# Tuning a minibinder against a HigA antidote protein

The starting design was a helical minibinder of 93 residues, set against a HigA family addiction module antidote protein from Pseudomonadota. All structures and outcomes here were computed, not measured in an experiment.

Target sequence: MHMHNPAHPGEILKDWLDDLDQTIAGFADRIDVSRTTMSKIINGHSRVTADVDLRLAAALGTTEGYWLRIQTQRDLWEAKQQARPNIQRLALAA

Starting binder: PSREERQRRALIKRLRRFATAIRAQEGTPKELLTLLPLFIKKGRRTPSEESKEVVAKLEELYKEAKKEPNSSDAYPEAAQQVEELLEELEKEQ

Co-folded model of the target and the binder:
């Protein structure tokens, strides 16, 4: 089922950090990511990479790929808000 | 916008982020068991009539998830229930 207007991964990450009493700068230092990169991810100006997902999994205990899946949910929803071309399904050989 | 309306909008936004986080989970409810206590704790610190209702529902979900912490069934049910709460809150005017 497709969720309407799913949150960006950065918004959810910010919630985690706030709930765990972590500052953006302090958390960036913990996972060896620049403060600028972390800030851009949280504000939605940079994508979560596989490398960052693995760093988040190590620090937060999330399942590997968790943050990438959040990003994918948002990406697909955004793409569906645009007009979509009519693409004919390939015919399968019987 | 009234203070109550601002609190309601903030609750909706936070619950939407929470629903998104649950929906992305695969397999066992690992992230759910982490997120629910944090959401519940924060909701109790800033109570409103609507937040009390949401917290009570989430406490029920937490109890159910704890009964079978390795069950993959808890995640779809929790996501659906949170999304139903969102729909209820978004309808109110």
């Amino acid at each position: 089922m497709h969720m309407h207007n799913p949150a960006h991964p950065g918004e959810i990450l910010k919630d985690w950090l706030d709930d765990l009493d972590q500052t953006i700068a302090g958390f960036a230092d913990r996972i060896d990511v620049s403060r600028t990169t972390m800030s851009k991810i949280i504000n939605g100006h940079s994508r979560v990479t596989a490398d960052v997902d693995l760093r988040l999994a190590a620090a937060l205990g999330t399942t590997e790929g968790y943050w990438l899946r959040i990003q994918t949910q948002r990406d697909l929803w955004e793409a569906k808000q645009q007009a979509r071309p009519n693409i004919q399904r390939l015919a399968l050989a019987a | 916008p009234s203070r109550e309306e601002r609190q309601r909008r903030a609750l909706i936004k936070r619950l939407r982020r929470f629903a998104t986080a649950i929906r992305a989970q695969e397999g066992t409810p690992k992230e759910l068991l982490t997120l629910l206590p944090l959401f519940i704790k924060k909701g109790r610190r800033t109570p409103s009539e609507e937040s009390k209702e949401v917290v009570a529902k989430l406490e029920e979900l937490y109890k159910e998830a704890k009964k079978e912490p390795n069950s993959s069934d808890a995640y779809p049910e929790a996501a659906q229930q949170v999304e139903e709460l969102l729909e209820e809150l978004e309808k109110e005017q």

Binder helix 1 lay along the target's N-terminal loop, from M3 to A7, and reached target I12, D15 and the helix bearing Y66 and R69. Helix 2 covered target W16 and D19 and the loop from G61 to T63. Binder R14 and K42 formed salt bridges with D19, as did R17 with D15 and E26 with R69.

Each variant changed binder residues in the incumbent, the best design up to that point.

## 1. K67G

K67, in helix 3, had no lasting contact with the target. Replacing it with glycine was predicted to weaken binding, and the variant could not be placed reliably. Glycine may have destabilized the helix, though the contacts offered no explanation.

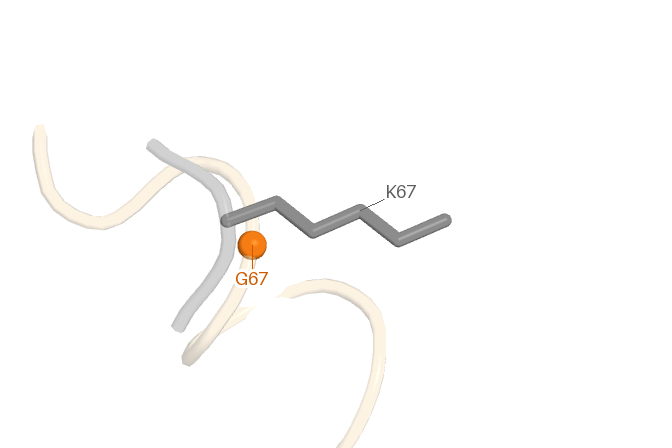
K67G, with no target residue near enough to draw; close-ups show old side chains in gray, new ones in orange and target residues in blue. Dashes in these pictures mark polar contacts in a single prediction; the text goes by what most predictions agree on, which may be fewer bonds.

## 2. A21S/T28N/L89Q

A21, in helix 1, rested against target I12 and hydrogen-bonded through its backbone to Y66. Loop residue T28 and L89 in helix 4 made no consistent contact. The variant was predicted to bind worse. Its binding mode was uncertain, and no single change could be blamed.

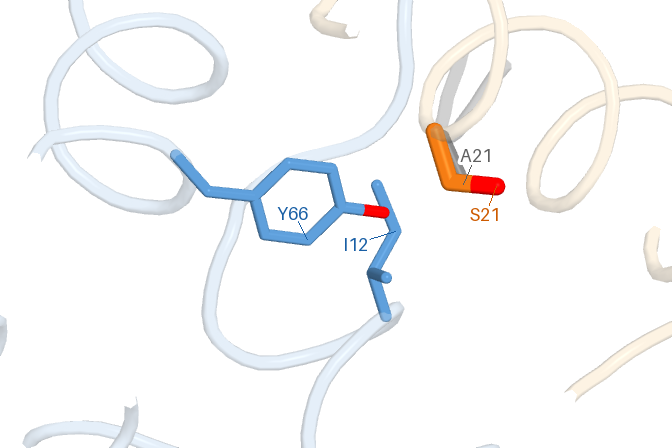
A21S beside target I12 and Y66.

## 3. E31L/T34R/L38M

Along helix 2, E31 touched target T62 and Y66 and hydrogen-bonded to T63, T34 met W16, and L38 met D19. Together, the changes were predicted to strengthen binding greatly, and the variant became the incumbent.

R34 kept the W16 contact and added a salt bridge to D19, while M38 spread across D15, W16 and D19. Binder F39 and K42 also reached target D15. L31 only grazed T62, and the hydrogen bonds to target T63 and G61 disappeared. Better packing and charge pairing around W16 probably outweighed those losses.

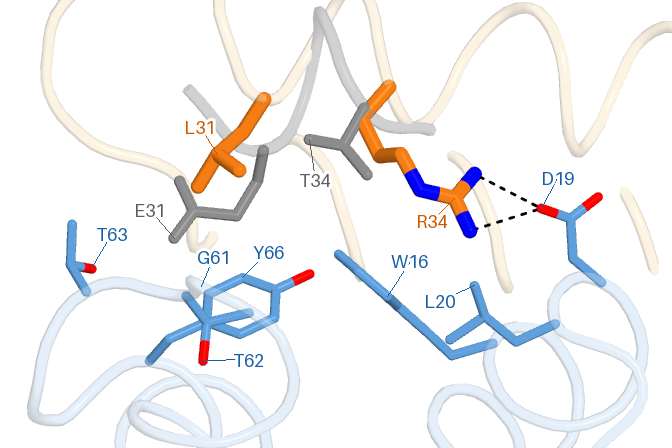
E31L and T34R with target residues including W16, D19, T62, T63 and Y66.

## 4. L31I/L35V

L31 brushed target T62, and its helix 2 neighbor L35 leaned on W16. The pair of changes was predicted to weaken binding. Yet I31 reached W16 and Y66, and V35 still touched W16. Both new residues branch close to the backbone, which may have suited the helix less well than leucine.

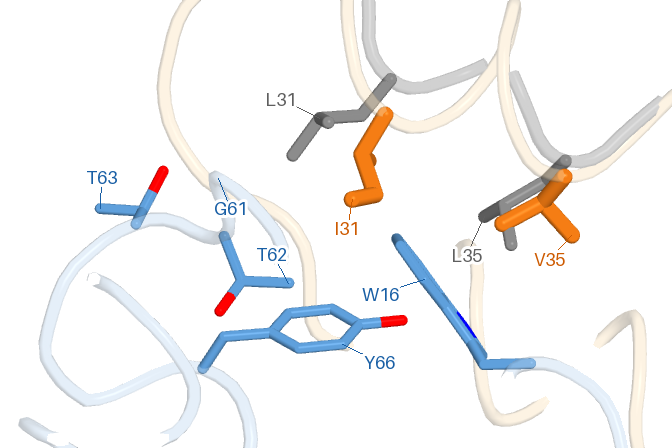
L31I and L35V near target W16, T62 and Y66.

## 5. R16Q/L35V

Binder R16, in helix 1, lay against target N5 and P6 and hydrogen-bonded to the H4 backbone, while L35 touched target W16. This variant was predicted to bind worse. V35 kept its contact, but Q16 only skimmed H4 and N5. A looser hold on the loop, the recurring valine, or both could have been responsible.

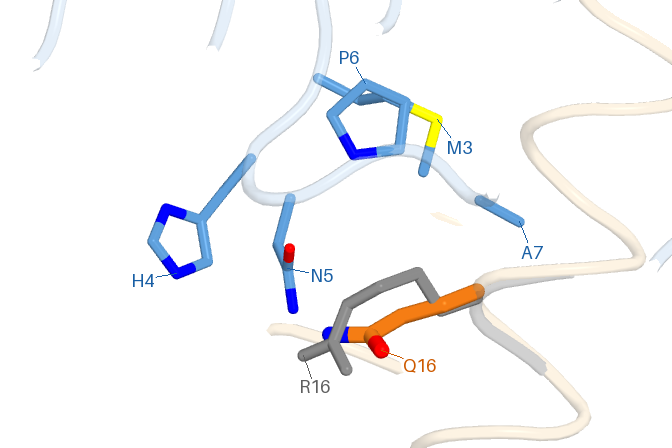
R16Q alongside the target loop from M3 to A7.

## 6. A21S/L35I/Q81G

A21 contacted target I12 and Y66, L35 contacted W16, and Q81 in helix 4 had no regular target partner. The changes were predicted to weaken binding. I35 stayed on W16, but S21 lost I12, and binder R16 lost its hydrogen bond to target H4. Another helical glycine may have added to the cost.

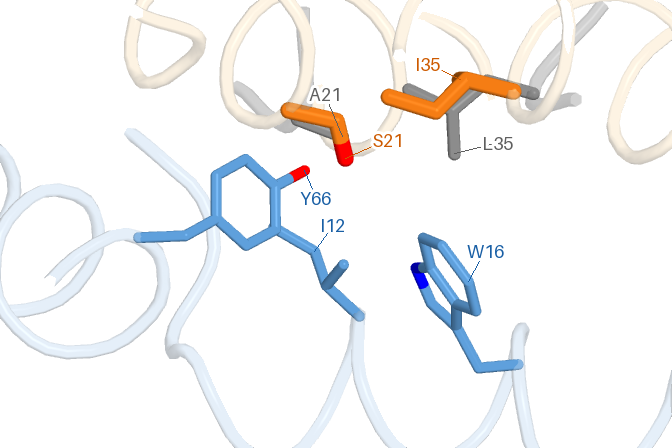
A21S and L35I with target I12, W16 and Y66.

## 7. A21S

Here A21, which sat against target I12 and bonded to Y66, was changed alone. The serine variant was predicted to bind worse. The backbone hydrogen bond survived, but the I12 contact vanished, as did that between binder F39 and target D15. A polar hydroxyl probably fitted this hydrophobic spot poorly, which may also have hurt variants 2 and 6.

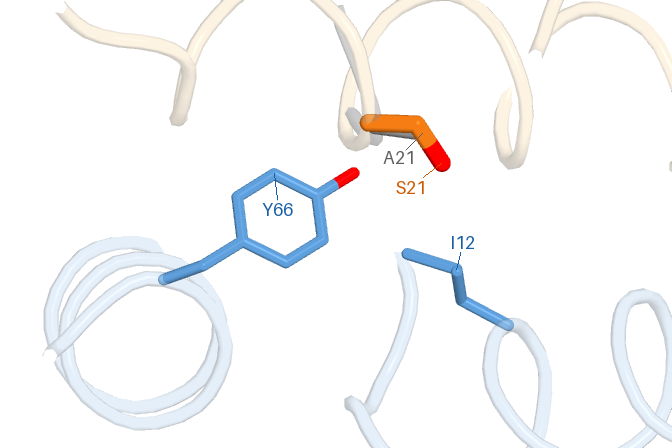
The single change A21S next to target I12 and Y66.

## 8. T28N/K41R/E83S

T28 had no persistent target contact, K41 in helix 2 formed a salt bridge with target D19, and E83 in helix 4 grazed M3. The variant was predicted to bind better, and all three changes were carried forward.

N28 now touched target T63, R41 preserved the salt bridge, and S83 made no lasting contact. The added loop contact or arginine's broader charged group may have helped, but neither was tested alone.

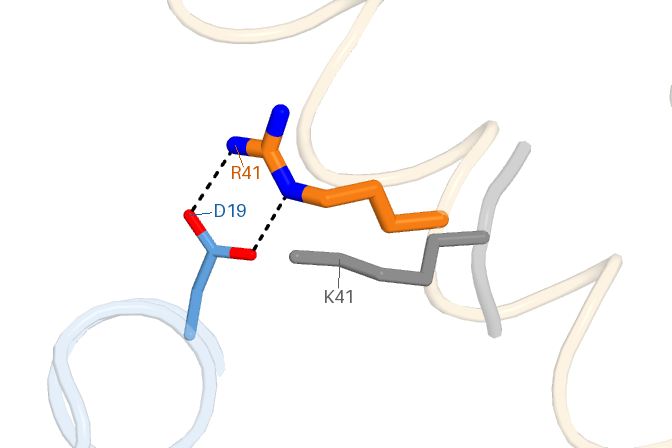
K41R facing target D19.

## 9. R17A/A24R/L31K

In helix 1, R17 touched target A7 and E11 and paired with D15, while A24 nestled among Y66, R69 and I70. L31 by now lay against target W16 and Y66. These changes were predicted to weaken binding sharply.

No dependable arrangement of the complex emerged. Plausible causes included removing a salt bridge, crowding alanine's small site and putting a charge into hydrophobic packing.

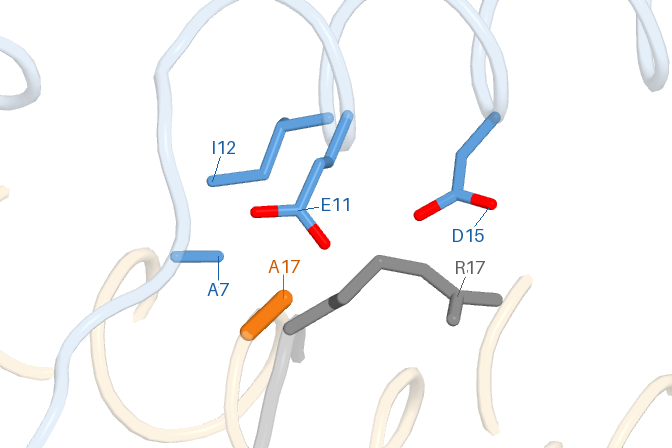
R17A, with the variant laid onto the earlier design's pose, near target A7, E11, I12 and D15.

## 10. A19V/R34V/M38L

Binder A19, in helix 1, touched target M3, while R34 and M38 both engaged target W16 and D19. The variant was predicted to bind worse. V19 retained M3, and L38 covered D15, W16 and D19, but V34 kept only W16. Its missing salt bridge was a likely contributor, though not an isolated one.

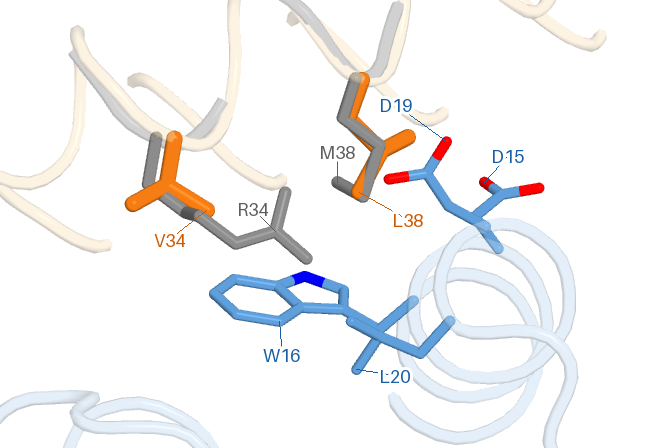
R34V and M38L with target D15, W16, D19 and L20.

## 11. A19R/L31Y/M38R

A19 met target M3, L31 met W16 and Y66, and M38 met W16 and D19. This combination was predicted to bind far worse.

R19 gained a hydrogen bond to the target's H4 backbone, Y31 added T62, and R38 formed a salt bridge with D19. Elsewhere, however, binder R16 lost target M3, and F39 and K42 lost their packing against D15. The larger side chains may have displaced their neighbors.

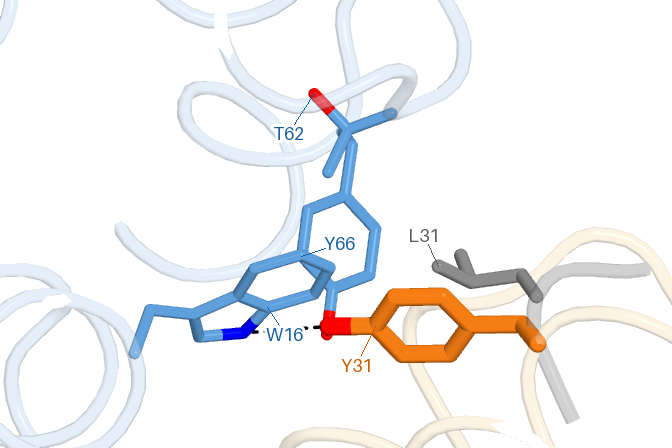
L31Y among target W16, T62 and Y66.

## 12. A19L

A19, resting on target M3, became leucine. Predicted binding was essentially unchanged, and the incumbent stayed. L19 also touched only M3, suggesting that the site had room for a larger nonpolar group but little to gain from one.

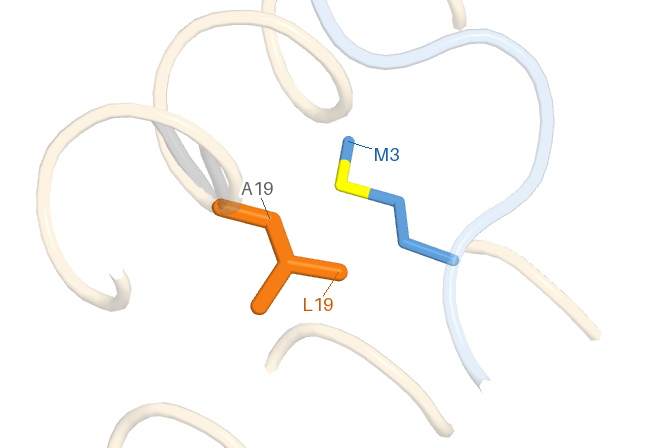
A19L beside target M3.

## 13. E26K/M38I/K42F

Loop residue E26 paired with target R69, M38 covered W16 and D19, and K42 in helix 2 paired with D15. The changes were predicted to weaken binding. I38 kept methionine's partners and added D15, but both salt bridges disappeared: F42 merely brushed D15, and K26 disengaged. Repulsion between K26 and R69 was one plausible cause.

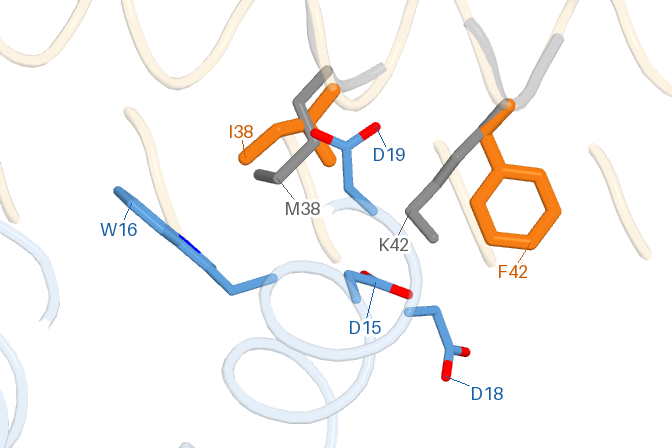
M38I and K42F near target D15, W16, D18 and D19.

## 14. A24E/N28Y/R41Y

A24 sat among target Y66, R69 and I70, N28 touched T63, and R41 paired with D19. The variant was predicted to bind much worse, and its position on the target was unresolved. As in variant 9, a long charged residue at position 24 may not have fitted, although other changes accompanied it both times.

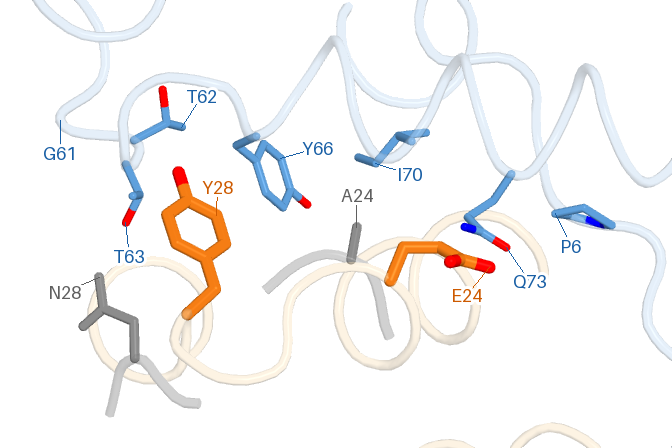
A24E and N28Y with target residues including T63, Y66, I70 and Q73.

## 15. Q25A/E92L

Q25, at the end of helix 1, lightly touched target Y66, and E92 in helix 4 had no stable target partner. The changes were predicted to strengthen binding, giving a new incumbent.

A25 still only grazed Y66, L92 stayed unengaged, and binder L31 lost target W16, so the contacts did not explain the gain. Alanine may have steadied the helix.

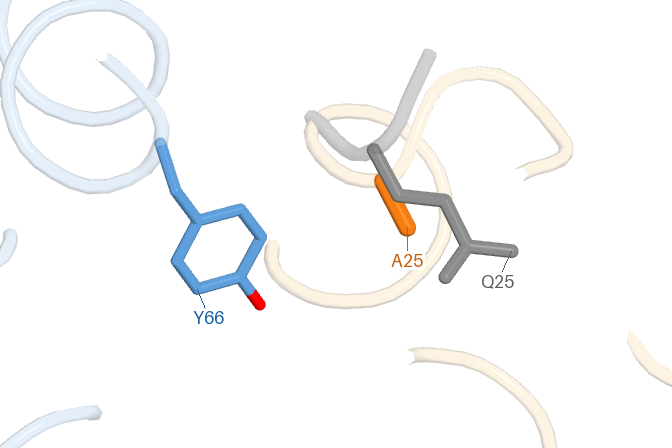
Q25A next to target Y66.

## 16. A21G/R23N/K42R

A21 contacted target I12 and Y66, R23 in helix 1 skimmed Q73, and K42 paired with D15. This variant was predicted to bind worse. N23 reached target M3 and R42 kept the salt bridge, but G21 lost I12. Binder L35 also gained Y66, while R34 lost W16. Like the serine result, this suggested that alanine's methyl group mattered.

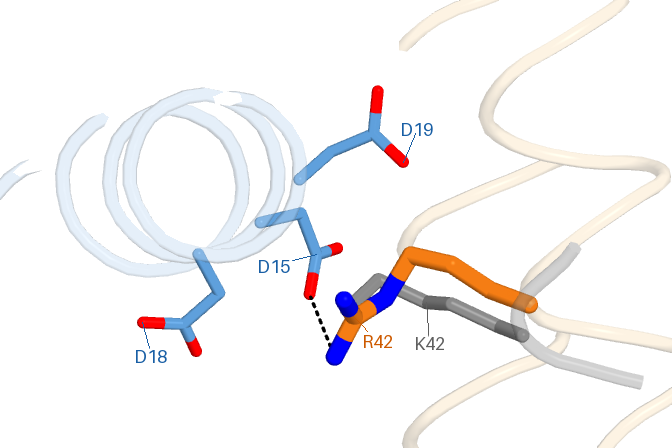
K42R near target D15, D18 and D19.

## 17. K42A

K42 lay against target D15 and formed a salt bridge with it. Trimming it to alanine was predicted to strengthen binding, and the change was kept.

A42 made no sustained target contact, while binder R23 settled against target Q73. With R17 already paired to D15, the lysine may have been dispensable, and alanine may have favored the helix.

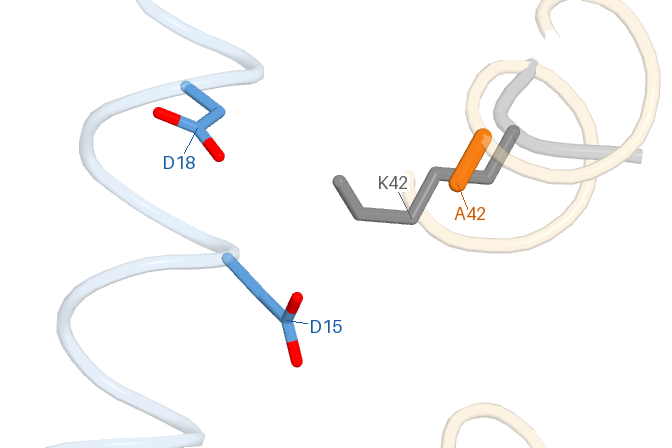
K42A with target D15 and D18.

## What this target wants from a binder

Variant 17 was the best overall and was predicted to bind far better than the start, with a confidently modelled interface. It carried Q25A/T28N/E31L/T34R/L38M/K41R/K42A/E83S/E92L.

Final binder: PSREERQRRALIKRLRRFATAIRAAEGNPKLLLRLLPMFIRAGRRTPSEESKEVVAKLEELYKEAKKEPNSSDAYPEAAQQVSELLEELEKLQ

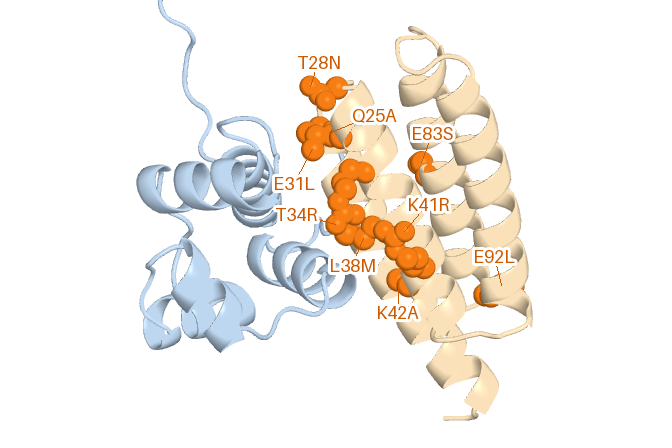
The final complex, with the target in pale blue, the binder in pale orange and side chains that differ from the start as orange spheres.

On binder helix 1, the predictions favored small residues at the center: A21 against target I12, A24 against Y66 and I70, and the never-varied T20 against the N-terminal loop. Longer side chains surrounded them, with R16 on that loop, R17 at D15, R23 at Q73 and nearby E26 at R69. Position 19 accepted alanine or leucine.

On helix 2, they favored hydrophobic packing bordered by positive charge. L31 sat by target Y66, L35 and M38 covered W16, F39 touched D15, and R34 and R41 paired with D19. Position 42 did better with alanine than lysine, despite giving up a salt bridge.

The clearest changes to avoid were serine at binder position 21 and glycine at 67, each tested alone. Combined changes also cautioned against large charged residues at 24, charge reversal at 26, lysine or tyrosine at 31, and valine or isoleucine in place of helix 2's packing residues.